Substitutions in a minibinder against a Limnospira tetratricopeptide repeat protein

The target is a tetratricopeptide repeat protein from an unclassified Limnospira, possibly just one domain of it.

Target sequence: AERLYQQCLAIETELGDRAGMAAVWGQLGDIQRNRGNWDEAERLYQQSLALRTELGDRAGMASSWGVLGDIQRNRGNWDEA

Starting binder sequence: SEEEAFKNIYSFLYSLYSKALASAASDEVKEEYTKLFKKLIKAFDRIVELGDNVTPEAFQEFGDAYDAFLKEVHEERAKQ

A model of the two together, with the target as the first chain:
Amino acid sequence: AERLYQQCLAIETELGDRAGMAAVWGQLGDIQRNRGNWDEAERLYQQSLALRTELGDRAGMASSWGVLGDIQRNRGNWDEA
Amino acid sequence: SEEEAFKNIYSFLYSLYSKALASAASDEVKEEYTKLFKKLIKAFDRIVELGDNVTPEAFQEFGDAYDAFLKEVHEERAKQ
Repeated sequence: AERLYQQCLAIETELGDRAGMAAVWGQLGDIQRNRGNWDEAERLYQQSLALRTELGDRAGMASSWGVLGDIQRNRGNWDEA
Repeated sequence: SEEEAFKNIYSFLYSLYSKALASAASDEVKEEYTKLFKKLIKAFDRIVELGDNVTPEAFQEFGDAYDAFLKEVHEERAKQ
């Protein structure tokens, strides 16, 4: 229980750090946009988006594994019906 | 504002560093984190100092330094 809690905490910290960096890229993009540097703002926003997509993909993969586990457990019940 | 955004980014970076130090297993690990963090902060300082003259290379250097720092922290935490 304690080991699993520490592993969850480490994963949440990593995800938080990466989400924070996505926000940093967005803020730098905002600065470049306000300076009129539209091309660089676009690149920085794209970096932010790519990182958020990666984070969503990882969260989505975790959710998919949970759903697949639930489906496998329920397949025993489905097969009986 | 621009100044407020830079302050928020510095706060975030130092928060990363503080958390990394708190989790470090040894003084040797702390020294490695500090070495990488100094490179990271210097790269961001450069972005701030260049102002309107900032270049794509400055953003790349900052991103690379961030990746190196976080990679080291993750690797050390995985050993724990």

All structures here are computer models, and every effect on binding is predicted from them rather than measured.

Round 1. What happens when the starting binder, our first parent sequence, takes E2→V in helix 1 and F62→W in helix 3? Prediction: binding is weaker. Valine still touches target I31 but cannot keep the glutamate's salt bridge to target R35. Tryptophan meets the same target residues as phenylalanine: M21, V24, W25 and L28. Lost charge pairing or a bulkier ring could be responsible, and new contacts from binder F44 and R77 do not compensate.

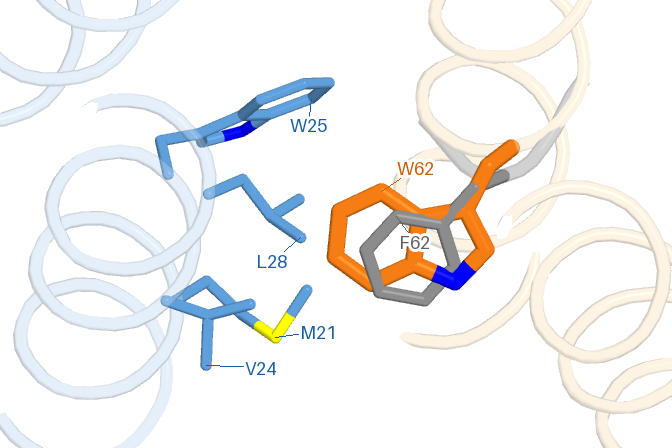
F62→W beside target M21, V24, W25 and L28, with the old side chain gray, the new one orange and target residues blue. Throughout, dashed lines are the polar contacts of just the one model drawn; a bond that most other predictions lack is treated as absent in the text.

Round 2. Does the kind of positive charge matter, as in K19→R in binder helix 1? Prediction: binding is essentially unchanged. Lysine and arginine both form a salt bridge with target D17, so either seems to serve this acidic spot. The parent sequence keeps K19.

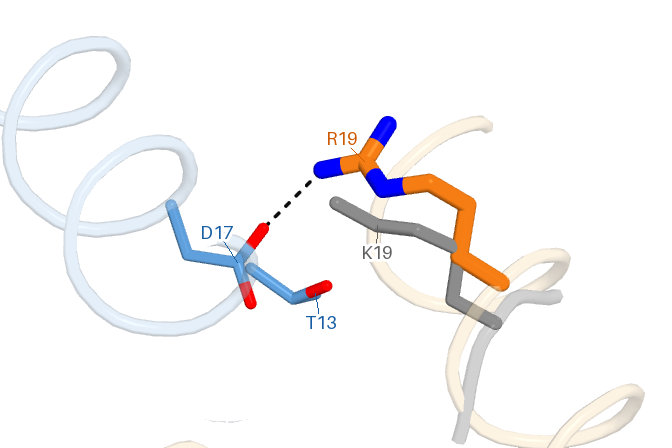
K19→R with target T13 and D17.

Round 3. What does F59→L do in binder helix 3? Prediction: it greatly destabilizes the complex. The phenylalanine lies against target W25, L28, Q32, E40 and L44. With leucine, the model finds no reliable placement for the binder, so new contacts cannot be described. Hydrophobic character alone is apparently not enough here.

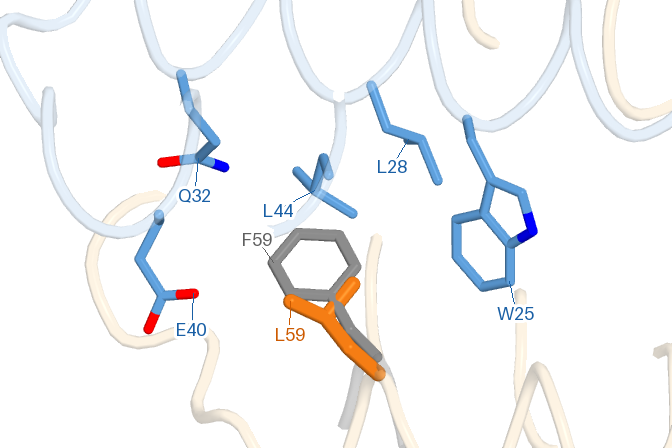
F59→L with target W25, L28, Q32, E40 and L44.

Round 4. How does the binder fare with F59→W together with A5→M in helix 1? Prediction: binding is much weaker. Methionine touches target I31, as alanine does. Tryptophan keeps target L28, Q32 and L44 but loses W25 and E40, while binder F62 comes away from L28. The larger ring may disturb the local fit, although the methionine could share the blame.

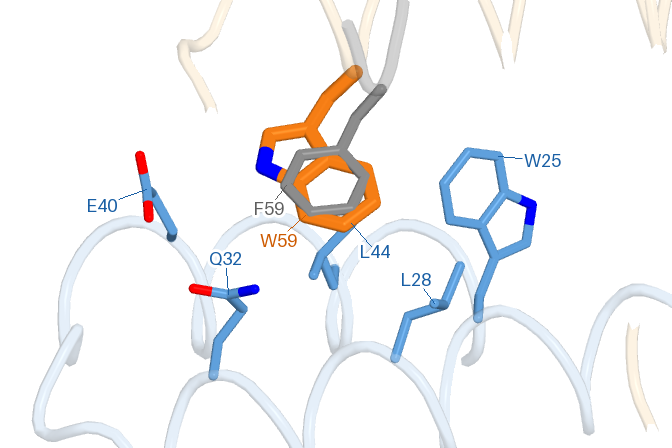
F59→W among target W25, L28, Q32, E40 and L44.

Round 5. What follows from removing a hydroxyl group with Y66→F in binder helix 3? Prediction: binding is stronger, and this becomes the parent sequence. The ring stays against target M21, the hydrogen bond to the backbone of target D17 disappears, and binder R77 gains a salt bridge to D17. A hydroxyl must shed water to enter an interface, and perhaps its hydrogen bond does not repay that cost.

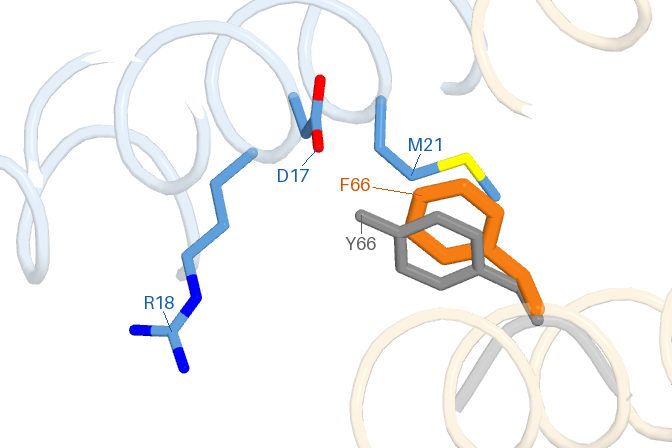
Y66→F near target D17, R18 and M21.

Round 6. What if two rings in binder helix 3 are replaced, through F59→E and F62→M? Prediction: the pair destabilizes the complex. Glutamate forms a salt bridge with target R43 and still touches L44, but gives up L28 and Q32. Methionine retains target W25 while losing M21, V24 and L28. The new charge pair and added contacts from binder P56, L70 and H74 seem a poor exchange for so much nonpolar packing.

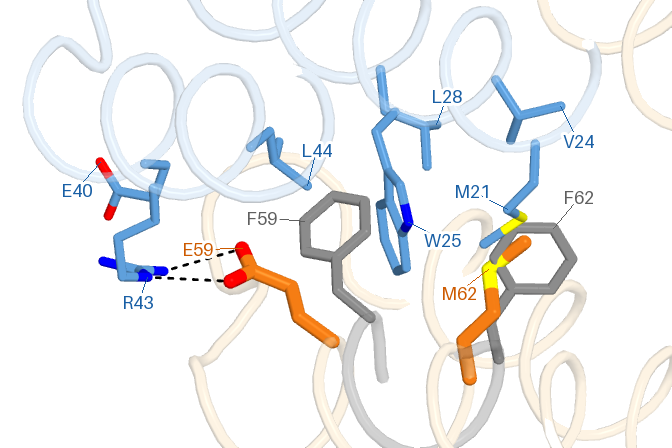
F59→E and F62→M with target M21, V24, W25, L28, E40, R43 and L44.

Round 7. What is the effect of removing two acidic binder side chains, with E2→A in helix 1 and D52→G in a loop? Prediction: binding stays about level, and neither substitution is kept. Both salt bridges to target R35 vanish. Alanine still meets target I31, while glycine only grazes target R35 and N37. These charge pairs appear dispensable, which shifts suspicion in round 1 toward the tryptophan.

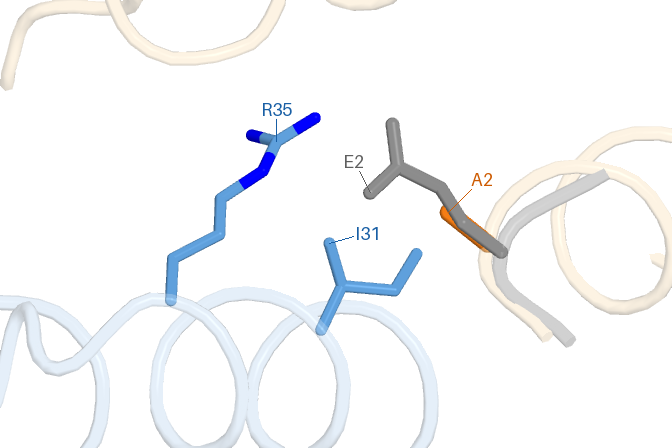
E2→A beside target I31 and R35.

Round 8. How does the binder respond to I9→M in helix 1 with H74→N in helix 3? Prediction: binding is far weaker. In the parent sequence, I9 nestles against target V24, Q27 and L28, while H74 touches target E14 and hydrogen-bonds to D17. The variant has no dependable binding arrangement. Flexible methionine may be a poor stand-in for branched isoleucine, but the two substitutions cannot be separated.

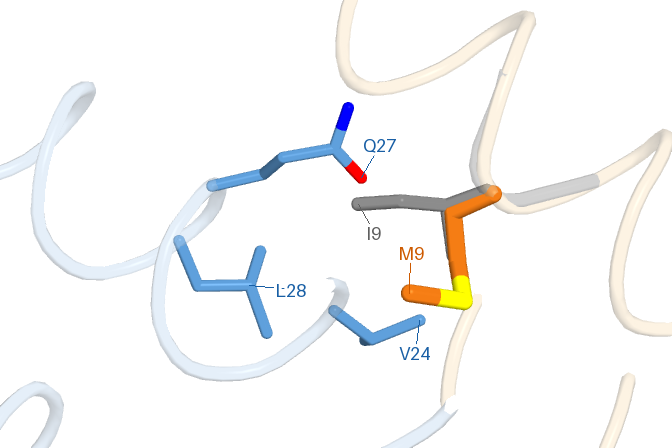
I9→M with target V24, Q27 and L28, the variant overlaid on the parent sequence's pose.

Round 9. What comes of adding hydroxyls to two binder rings, with F12→Y in helix 1 and F66→Y in helix 3? Prediction: binding is weaker. Y12 keeps the contacts with target G20, M21 and V24 and adds hydrogen bonds to the backbone of D17 and M21. Y66 stays against M21 and regains its bond to the D17 backbone, while binder H74 gains one to target E14. Extra hydrogen bonds need not help, though undoing round 5 could explain the loss without implicating Y12.

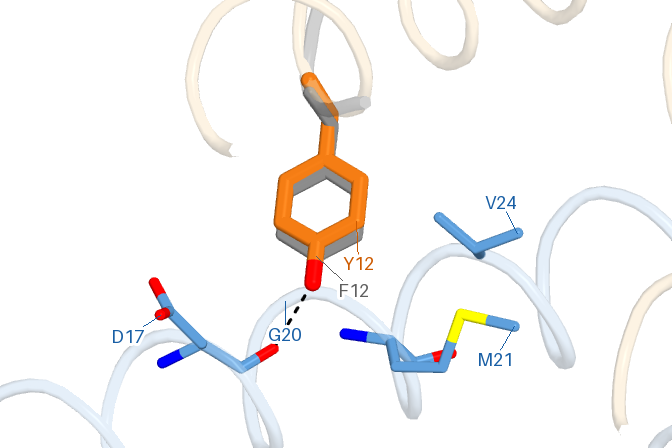
F12→Y with target D17, G20, M21 and V24.

Round 10. Where do L16→V in binder helix 1 and D52→N in the loop lead? Prediction: together they stabilize the complex, and both enter the parent sequence. Valine touches target D17, as leucine does, and asparagine replaces the salt bridge to target R35 with a hydrogen bond. Binder F12 now reaches D17, while binder R77 loses its bridge there. The shorter valine may let helix 1 settle more snugly, but this round cannot assign the credit.

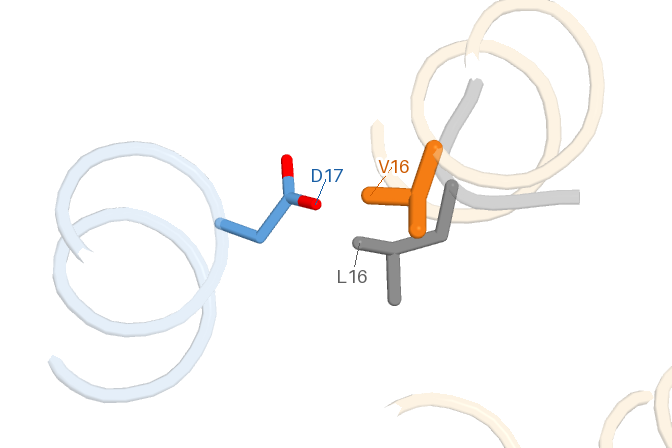
L16→V beside target D17.

Round 11. What should we expect from F12→H in binder helix 1 combined with G63→T in helix 3? Prediction: the complex is strongly destabilized. Histidine keeps target G20 but loses D17, M21 and V24. Where glycine only brushes target M21 and W25, threonine rests against W25 and hydrogen-bonds to target Q47. Despite gains at binder F66 and R77, binder F59 loses W25 and F62 loses M21. A more polar ring at 12, crowding at 63, or both could be at fault.

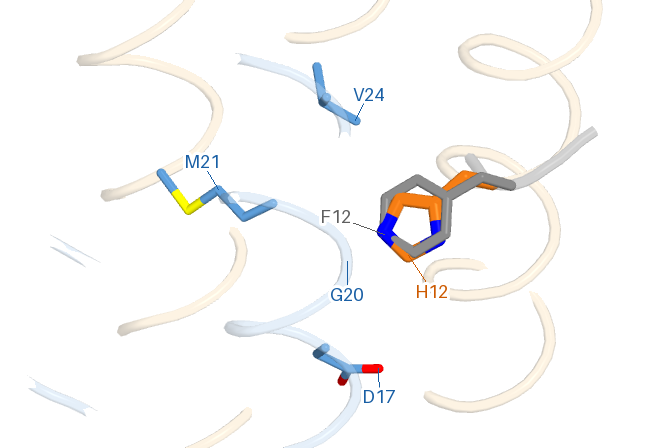
F12→H with target D17, G20, M21 and V24.

Round 12. What happens when a binder side chain is removed altogether, with F59→G? Prediction: binding is weaker. The ring's contacts with target W25, L28, Q32, E40 and L44 shrink to a faint brush with W25, presumably leaving that surface uncovered. The contacts do not explain why glycine costs less than leucine does in round 3, though the parent sequences differ.

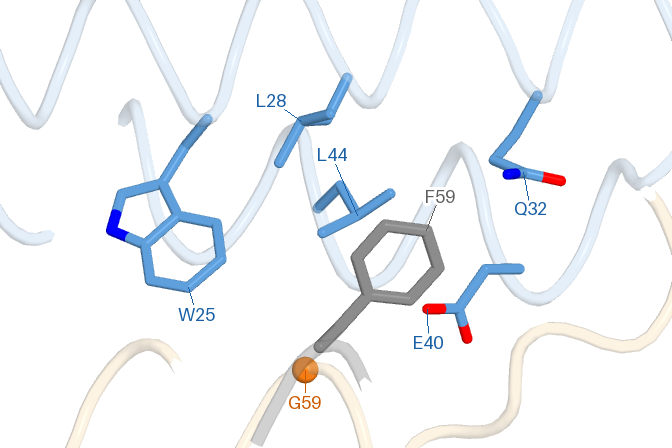
F59→G with target W25, L28, Q32, E40 and L44.

Round 13. What does F66→Y do by itself in the current binder? Prediction: it destabilizes the complex. The ring remains against target M21 and the hydrogen bond to the target's D17 backbone returns, while binder R77 loses touch with target T13. This agrees with rounds 5 and 9 and suggests that the site prefers a ring without the hydroxyl.

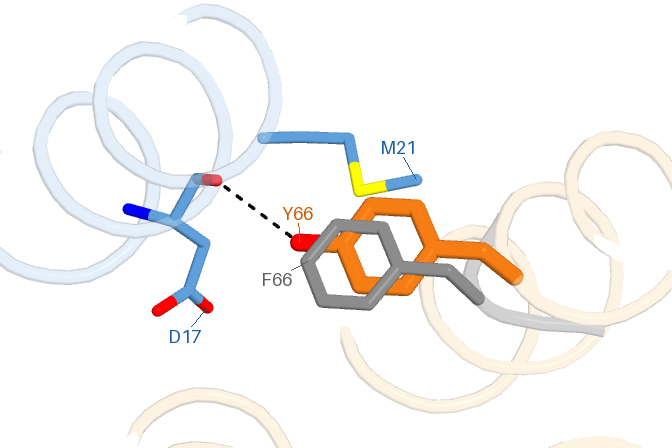
F66→Y with target D17 and M21.

Round 14. Does restoring the binder loop's charge with N52→D make a difference? Prediction: binding hardly changes, so N52 stays. The hydrogen bond to target R35 becomes a salt bridge again, to no evident benefit, perhaps because water competes for these groups. By inference, L16→V is the likelier source of the gain in round 10.

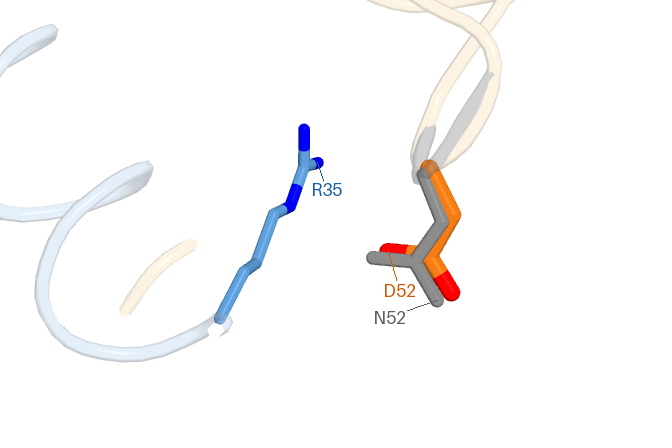
N52→D beside target R35.

Round 15. How about F6→Y in binder helix 1 with H74→Q in helix 3? Prediction: the complex is about as stable as before, and neither is adopted. Tyrosine keeps target I31 and adds a hydrogen bond to target R35. Glutamine stays against target E14 but drops histidine's hydrogen bond to it, and binder R77 leaves target T13. Both positions may be tolerant, or a gain and a loss may cancel.

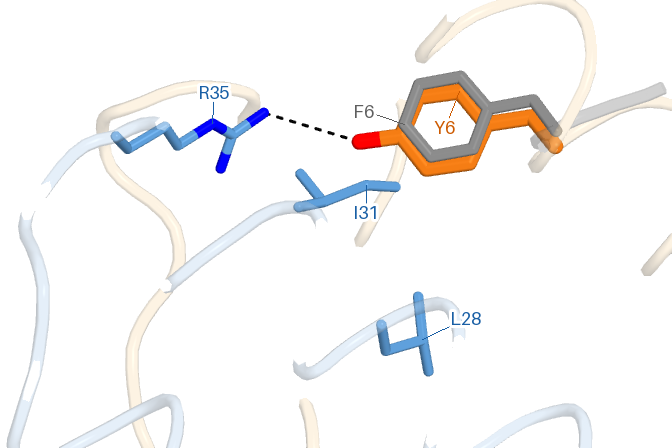
F6→Y near target L28, I31 and R35.

Round 16. What results from A5→P in binder helix 1 and L70→M in helix 3? Prediction: binding is stronger, and the parent sequence takes both. Proline preserves alanine's contact with target I31. Leucine touches target D17 and R18, whereas methionine lies along E14 and D17; binder R77 loses target T13. Proline is often tolerated near the start of a helix, and flexible methionine may follow this polar surface better, but neither is tested alone.

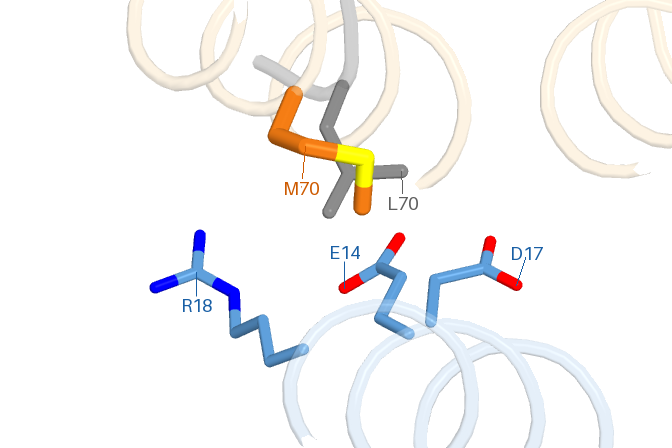
L70→M with target E14, D17 and R18.

Round 17. How do I9→V in binder helix 1 and F62→Y in helix 3 affect the interface? Prediction: binding is much weaker. The shorter valine keeps target V24 but no longer reaches Q27 or L28. Tyrosine holds target M21, V24 and W25 yet also loses L28. Binder F44 gains contact with L28, apparently without making up for the loosened packing. Either substitution could dominate.

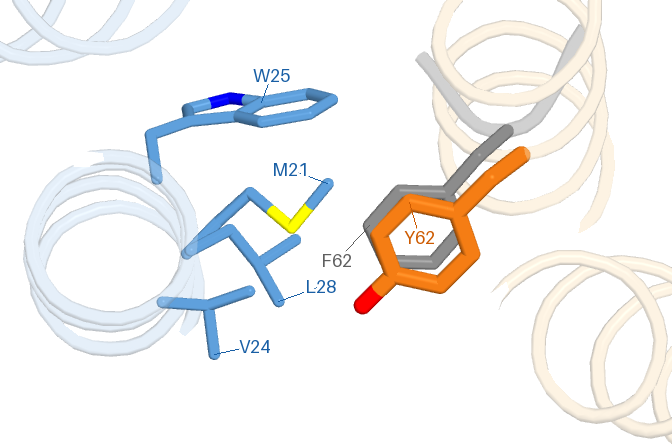
F62→Y with target M21, V24, W25 and L28.

Round 18. Does R46→K in binder helix 2 register? Prediction: binding is practically the same, and R46 remains. Neither side chain makes a lasting contact with the target, and the positive charge is preserved, so there is little for the interface to sense.

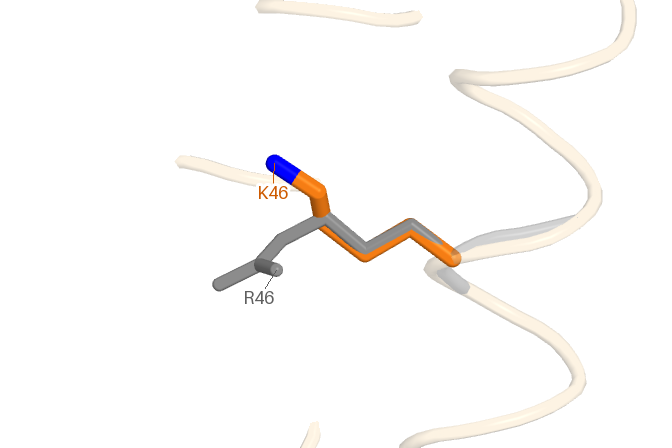
R46→K, with no target residue close enough to be drawn.

Round 19. What does R77→N do near the end of binder helix 3? Prediction: it neither stabilizes nor destabilizes the complex appreciably, and R77 is retained. Both side chains touch target A10, and the salt bridge to target E14 becomes a hydrogen bond. A neutral polar partner seems sufficient at this edge.

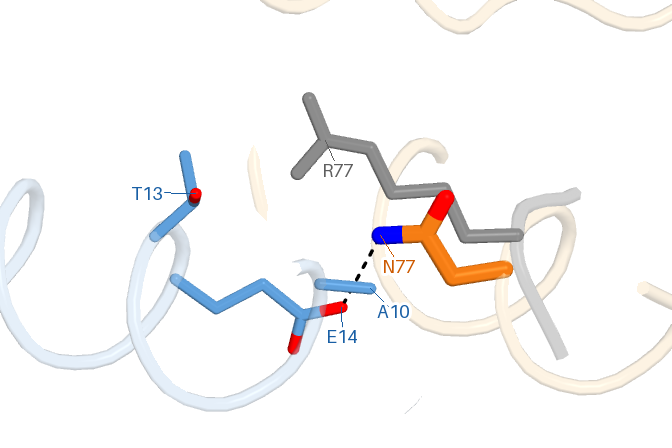
R77→N with target A10, T13 and E14.

The best design overall is the parent sequence from round 16, carrying A5→P, L16→V, D52→N, Y66→F and L70→M. Its modelled interface is confident, and its predicted binding is much stronger than the starting binder's.

Final binder sequence: SEEEPFKNIYSFLYSVYSKALASAASDEVKEEYTKLFKKLIKAFDRIVELGNNVTPEAFQEFGDAFDAFMKEVHEERAKQ

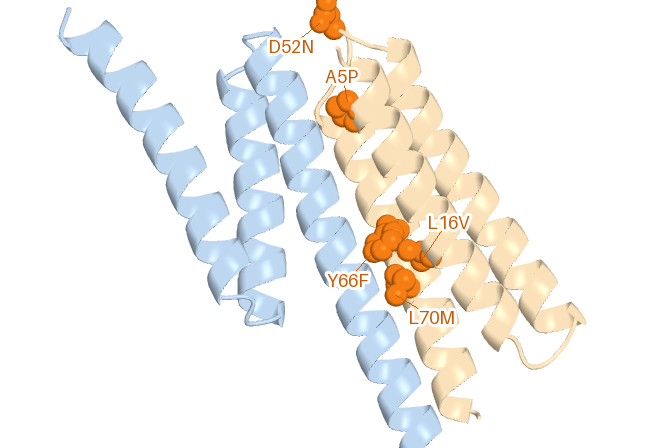
The whole final complex, with the target pale blue, the binder pale orange and side chains that differ from the start as orange spheres.

What does this target want from a binder? The predictions favor closely fitted nonpolar side chains from binder helices 1 and 3 over the target's M21, V24, W25, L28 and L44. The evidence is clearest for phenylalanine at binder position 59, where every replacement lowers predicted binding, and at 66, where it outperforms tyrosine. Isoleucine at 9 and phenylalanine at 12 and 62 also look worth preserving, although they are changed only in paired substitutions.

Around that core, the predictions favor valine at binder position 16, beside target D17, and the combination of proline at 5 and methionine at 70. Lysine or arginine serves at 19, and the salt bridges from binder positions 2, 52 and 77 appear optional. They argue against resizing the core side chains, adding a hydroxyl at 66, or trading nonpolar packing for an extra hydrogen bond or charge pair.